Mutating a minibinder against a bacterial sterol-binding protein

Our target is a bacterial sterol-binding protein, with this sequence: MATNPSDFFAAKAEQLQGASGALDGINATYQFNLSGDDGGNWVIQLSDENKEVREGEEEDAQCVISMTAEDFMAMIGGSLNPQMAFMTGKLRVKGDMGLALKLQSVLA

The minibinder we start from is: MSEEEEEEVEQELMRGILKVGNLKDFELFSKLMKRLKKSKNDPKERKEVKEEFRRRFRLFLAKHKNLTKEDRKKLEKLYEKLMQ

Backbone model:
């Protein structure tokens, strides 16, 4: 079980390399900007042909998610509801907010 | 209005829609917002999107009669800022 964002995104990269068909139908690039201790920037790029996770930034990301690293880990761990995080301002979305509705699936 | 201010208005409007409504309402207005952004260089489409957005927003407010006057005014103000 990942305990920080770096380990989470590394595990996600490995997961997506081995999973044919997972997340098919999502054609989007997500940028995660995580602040605070253990923070950083990660990109998840999804298409039916290619599913990639990398450290860094992507200017063309369609959905940019900003939150603290602490809140991010609470969210993926199940103690912070994504809709509640959005409503309370803990999770901010720039770009296509419809793509944010798929975050639970993307980050599962 | 600056791009940063526009993003804040969008964020607050969508938060209000989710608070008052549900995920279906959020999804509908997210699609309309995307169409509105794509229409920047298409005056006919921009007019059509703004008319559809207005129609759906009016229906949304009418559907949710549990709104306080204060919440309704806040949502309307955010909407008007976005559509100017």
């Amino acid at each position: 079980m990942a305990t920080n964002p770096s380990d989470f995104f590394a595990a996600k990269a490995e997961q997506l390399q081995g999973a044919s068909g997972a997340l098919d139908g999502i054609n989007a690039t997500y940028q995660f900007n995580l602040s605070g201790d253990d923070g950083g920037n990660w990109v998840i790029q999804l298409s039916d042909e290619n599913k990639e996770v990398r450290e860094g930034e992507e200017e063309d990301a369609q959905c940019v998610i900003s939150m603290t690293a602490e809140d991010f880990m609470a969210m993926i761990g199940g103690s912070l509801n994504p809709q509640m995080a959005f409503m309370t301002g803990k999770l901010r979305v720039k770009g296509d907010m419809g793509l944010a509705l798929k975050l639970q699936s993307v980050l599962a | 209005m600056s791009e940063e201010e526009e993003e804040e208005v969008e964020q607050e409007l969508m938060r209000g829609i989710l608070k008052v409504g549900n995920l279906k309402d959020f999804e509908l207005f997210s699609k309309l917002m995307k169409r509105l952004k794509k229409s920047k260089n298409d005056p006919k489409e921009r007019k059509e999107v703004k008319e559809e957005f207005r129609r759906r927003f009016r229906l949304f407010l009418a559907k949710h009669k549990n709104l306080t006057k204060e919440d309704r005014k806040k949502l309307e103000k955010l909407y008007e800022k976005l559509m100017q």

Every structure and binding outcome here comes from prediction, and nothing has been measured.

We begin with two mutations in the binder, Q11→E and F26→W. Q11, in helix 1, rests against target R92 and V93 and hydrogen-bonds to the V93 backbone. F26, in helix 2, lies against target F86, M97 and L101. Once the pair is introduced, the predicted interaction stays about the same, so the starting sequence remains our working design. E11 keeps the hydrogen bond and forms salt bridges with target R92 and K94, while binder E8 loses its bridge to R92. W26 keeps the old ring's neighbours. Both mutations may be neutral, or their effects may cancel.

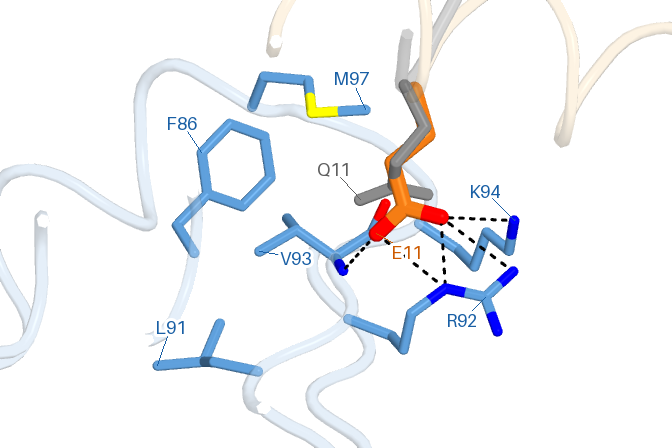
Q11→E near target R92, V93 and K94, with the old side chain gray, the new one orange and target residues blue. Each close-up shows one of several predicted models, with close polar atoms joined by dashes; a bond that most other predictions lack is treated as absent in the text.

Round two visits the same positions with Q11→W and F26→M, replacing the amide beside target V93 and the ring beside target M97. For this variant, the predicted strength of binding shrinks sharply. W11 spreads across target F86, G89, R92, V93 and M97 but gives up the hydrogen bond, and M26 no longer reaches M97. Touching more surface apparently does not make up for those losses.

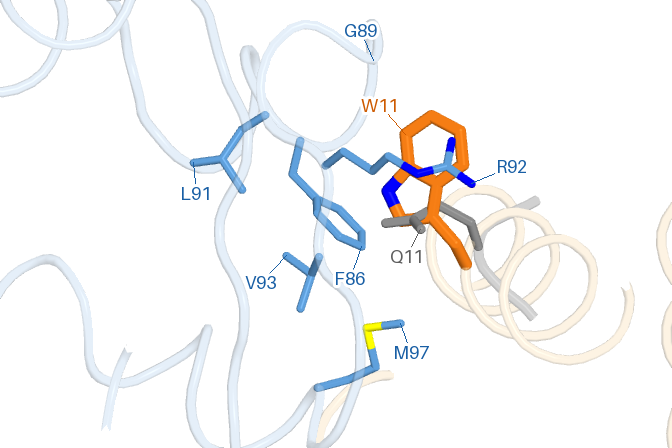
Q11→W beside target F86, G89, R92, V93 and M97.

Round three combines K19→L, in a lysine that only grazes target M87, with F26→S, in the ring against target F86, M97 and L101. The computed verdict on binding: much worsened. The binder can no longer be placed with confidence, so we have no new contacts to read. A small, polar serine probably leaves that hydrophobic patch uncovered, though K19→L may contribute.

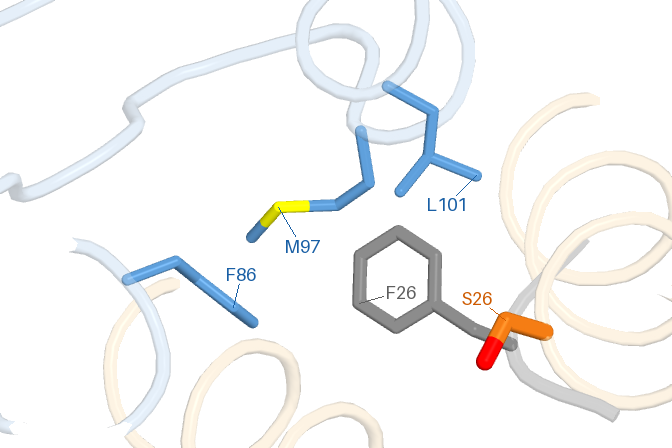
F26→S with target F86, M97 and L101.

In round four, Q11→W, again replacing the partner of target V93, comes with R15→V. R15, in helix 1, leans on target F86 and M87 and hydrogen-bonds to the F86 backbone, despite the nearby positive charge of target R92. With these in place, the modelled interaction weakens. Both backbone hydrogen bonds disappear, and the short valine reaches only F86. Losing those polar anchors is a plausible cause.

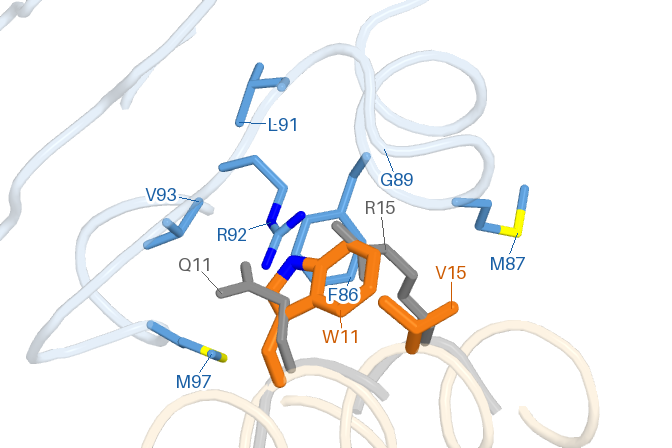
Q11→W and R15→V near target F86, M87, R92 and V93.

Round five brings Q11→L and S30→A. The glutamine sits against target R92 and V93, and the serine, in helix 2, touches target M97. For this variant, the expected strength of binding grows, and both mutations enter the working design. L11 and A30 each contact M97, although the hydrogen bond to V93 is gone. Nonpolar side chains suit a methionine, and both of these favor helices, which may outweigh the loss. We cannot separate their contributions.

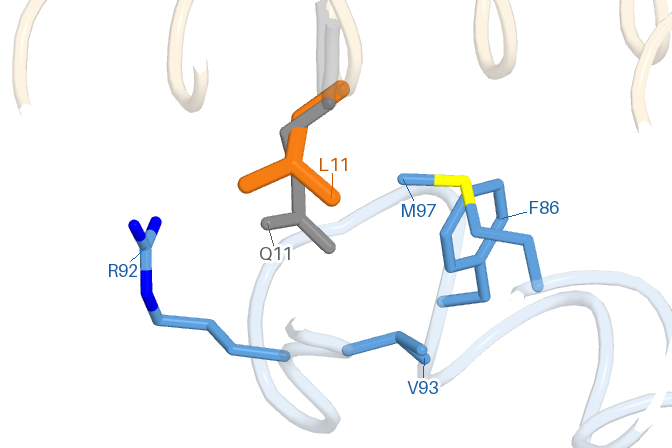
Q11→L among target F86, R92, V93 and M97.

Round six tries F26→E and K34→H. F26 covers the target's hydrophobic patch, and K34, further along helix 2, forms a salt bridge with target D96. Our predicted binding verdict: far worse. No reliable arrangement of the complex emerges. Burying a carboxylate among nonpolar residues is probably costly, and a mostly neutral histidine would be a poor partner for D96.

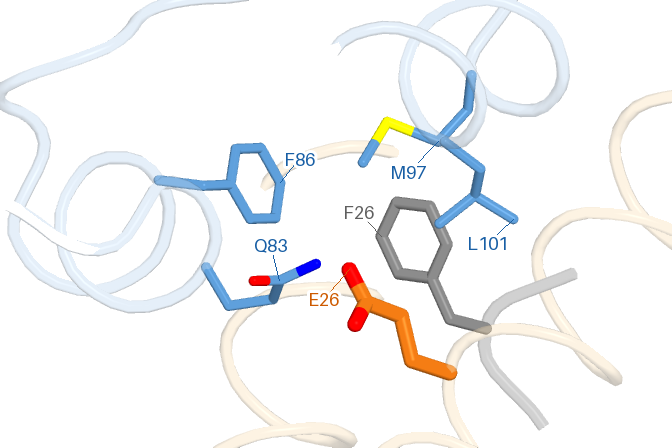
F26→E with target Q83, F86, M97 and L101.

Next come E8→Y and E27→Y. Binder E8 makes a salt bridge with target R92, and binder E27 rests on target L101. Once the tyrosines are introduced, the predicted interaction weakens. Y27 touches target G98 as well as L101, but Y8 finds no lasting partner, and a bridge between binder E7 and target K94 also goes. The lost charge pairing is the likelier explanation.

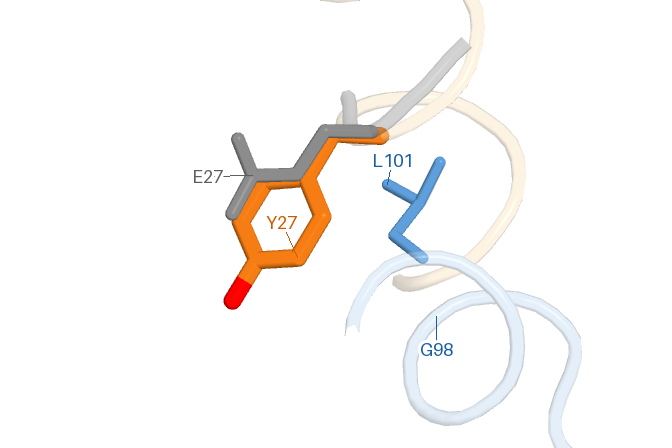
E27→Y beside target G98 and L101.

Round eight makes L18→V and L23→T. L18, in helix 1, contacts target F86 and M87, and L23, in helix 2, contacts target Q83. For this pair, computed binding strength shrinks. V18 keeps both neighbours, while T23 merely brushes target Q83 and L101. Shorter reach may be responsible, and both replacements branch next to the backbone, which helices tend to dislike.

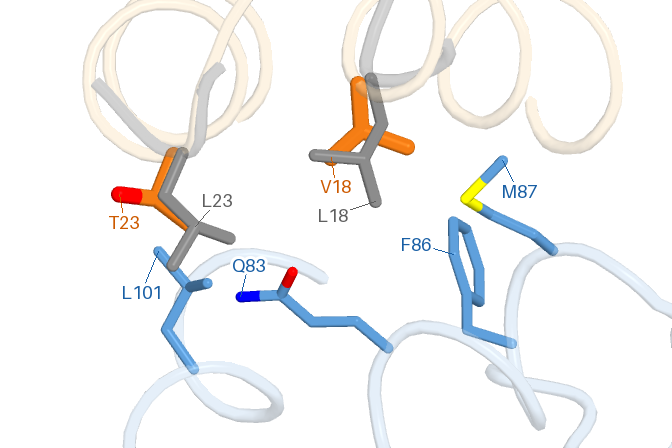
L18→V and L23→T with target Q83, F86, M87 and L101.

In round nine, E8→L replaces the salt-bridge partner of target R92, and F26→W enlarges the ring on target F86, M97 and L101. The modelled verdict: binding is greatly worsened. L8 has no stable contact, while W26 touches the same residues as before. The missing bridge may matter, or tryptophan may carry a cost that E11 offset in round one. The contacts alone do not explain so large a drop.

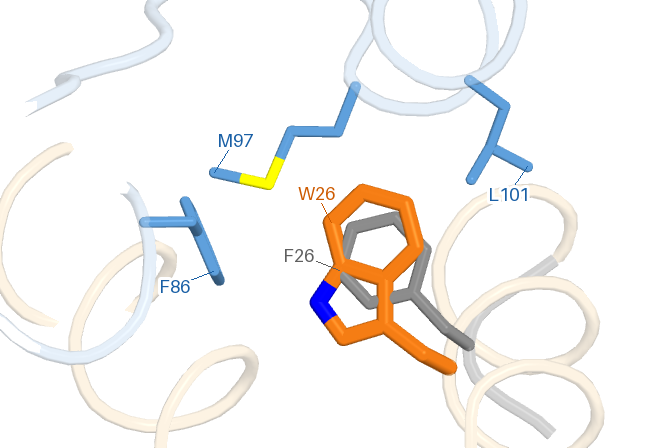
F26→W against target F86, M97 and L101.

Round ten changes helix 2 with L23→R and E27→D, at residues touching target Q83 and L101 respectively. Once these go in, the expected interaction weakens considerably. R23 contacts L101 instead of Q83, and the shorter D27 loses steady contact with the target. In helix 1, E10 and K19 also stop resting on target M97 and M87, which suggests that the disturbance spreads across the interface.

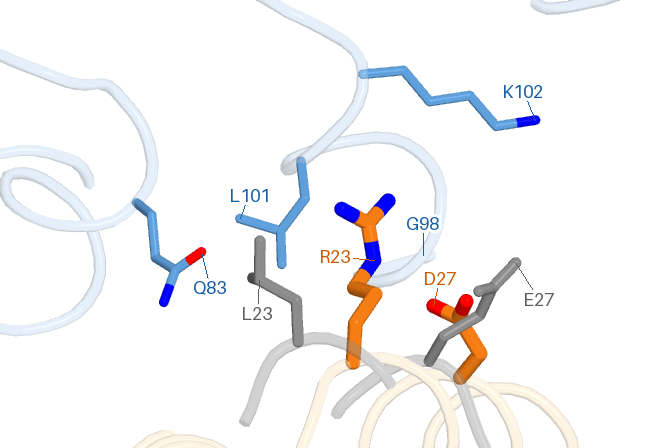
L23→R and E27→D near target Q83, G98, L101 and K102.

Round eleven introduces E27→M, beside target L101, and A30→M, directly against target M97. For the double methionine variant, predicted binding strength falls steeply. The complex is too uncertain for us to trust any contacts. Serine and alanine both fit at position 30, so a long side chain may simply lack room there, though E27→M could share the blame.

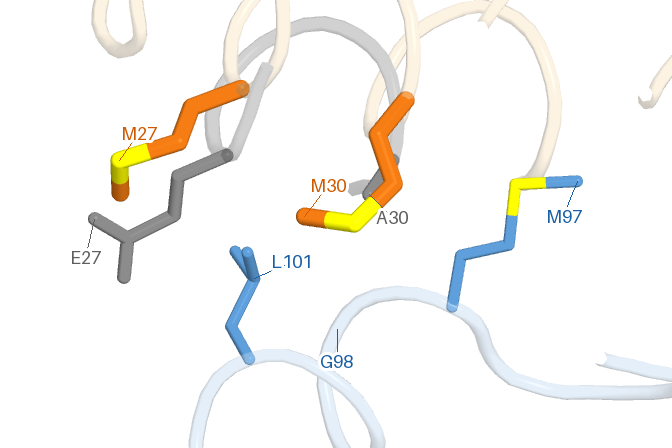
A30→M and E27→M with target M97, G98 and L101.

Round twelve returns to helix 1 with E7→V and E8→V. These glutamates form salt bridges with target K94 and R92 respectively. The computed binding verdict: worsened. V7 still touches K94 and V8 just skims R92, but neither can pair with a charge. This positive stretch of target strand seems to prefer acidic partners.

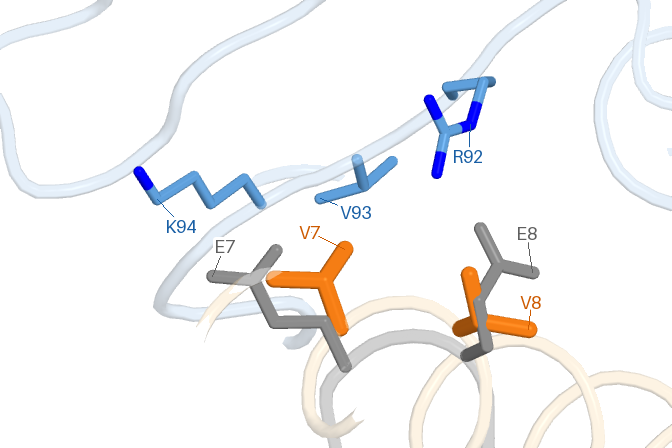
E7→V and E8→V along target R92, V93 and K94.

Round thirteen pairs L11→E with K77→R. Binder L11 touches target M97, while K77, in the binder's helix 4, has no regular contact with the target. Once they are introduced, the predicted interaction strengthens, and both join A30 in the working design. E11 lies against target F86, R92 and M97, bridges to R92 and K94, and hydrogen-bonds to the V93 backbone. Binder E7 and E8 lose their own bridges, so one well-placed carboxylate appears to take over their job. R77 remains out of contact, making E11 the likelier cause, although it is not tested alone.

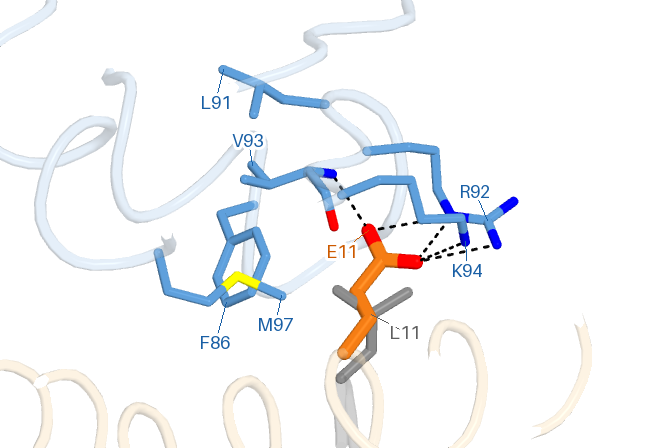
L11→E among target F86, R92, V93, K94 and M97.

Round fourteen makes M14→D and A30→Q, in residues that meet target M97 from helix 1 and helix 2. For this variant, modelled binding strength shrinks drastically. There is no dependable placement of the binder to inspect. A charge beside the methionine, crowding at position 30, or both could account for it.

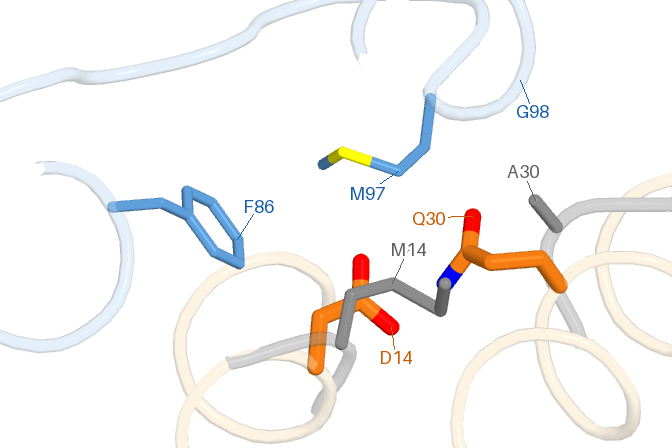
M14→D and A30→Q near target F86, M97 and G98.

In round fifteen we have E8→R and E11→W. E8 now only brushes target K94, whereas E11 holds the bridges to target R92 and K94 and the bond to V93. The predicted verdict on binding: much worsened. W11 lies on target F86, G89, R92 and M97 with none of those polar links, and R8 finds no steady partner. Removing two acids and adding a positive charge probably suits this basic strand badly.

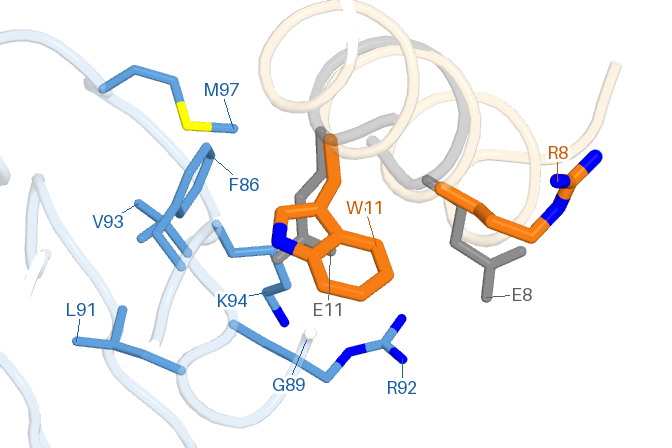
E11→W and E8→R beside target F86, R92, V93, K94 and M97.

Round sixteen tries M14→A and M33→F. Binder M14 touches target M97, and M33, in helix 2, makes no consistent target contact. With both introduced, the computed interaction persists roughly unaltered, and we keep the working design as it is. A14 lightly touches target F86 and M97, and F33 grazes M97. Either the bulk at position 14 is dispensable or the phenylalanine makes up for it.

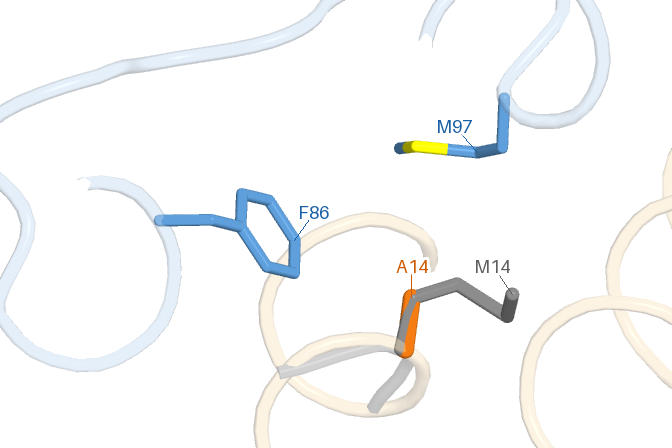
M14→A with target F86 and M97.

Round seventeen makes G16→A in helix 1 and T68→S in a binder loop. Neither residue is in steady contact with the target. For this variant, expected binding strength holds about level, and neither mutation is carried forward. The new residues also stay off the interface, which is presumably why little changes.

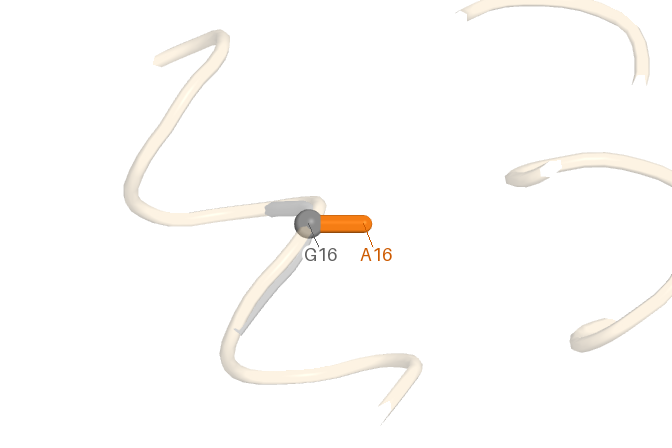
G16→A, with no target residue near enough to be drawn.

Round eighteen exchanges two positive residues, R15→K and K19→R. R15 rests on target F86 and M87 and hydrogen-bonds to the F86 backbone, while K19 now rests on M87 and bonds to its backbone. The modelled binding verdict: worsened. K15 still touches F86 and R19 touches M87, but both hydrogen bonds are lost. The charges are unchanged, so side-chain length and shape are probably what count.

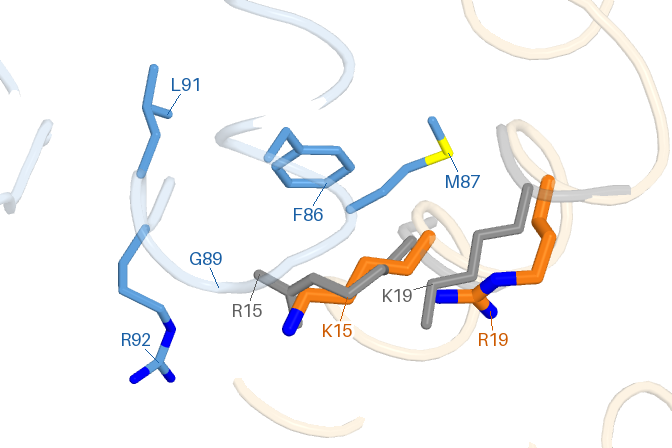
R15→K and K19→R near target F86, M87 and R92.

The best design overall is therefore the one from round thirteen, carrying Q11→E, S30→A and K77→R relative to the start. It is predicted to bind far better than the starting design, and its interface is modelled with confidence. Its sequence is: MSEEEEEEVEEELMRGILKVGNLKDFELFAKLMKRLKKSKNDPKERKEVKEEFRRRFRLFLAKHKNLTKEDRKKLERLYEKLMQ

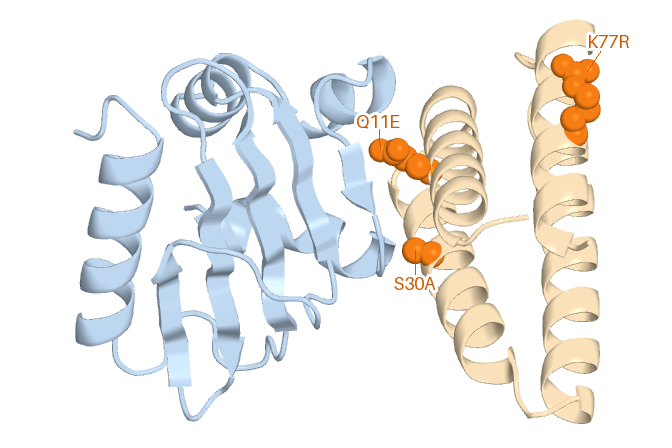
The whole final complex, with the target pale blue, the binder pale orange and the side chains that differ from the start as orange spheres.

So what does this target want from a binder? Because the mutations come in pairs, our reading of any one position is an inference. Opposite the target strand holding R92, V93 and K94, the predictions favor an acidic side chain, best placed as glutamate at binder position 11, where it reaches both charges and the backbone. Over the hydrophobic patch of target F86, M97 and L101, they favor phenylalanine at binder position 26 and a small alanine at 30, while position 14 appears to tolerate methionine or, alongside F33, alanine.

Around that core, the predictions favor keeping binder R15 and K19 for their bonds to the target backbone at F86 and M87, and leucines at 18 and 23. They also favor keeping binder E27 against target L101 and binder K34 paired with target D96. They disfavor the variants that put tryptophan at 11, remove the aromatic ring at 26, lengthen the side chain at 30, add a charge at 14, or strip away the acids that pair with the target's basic strand.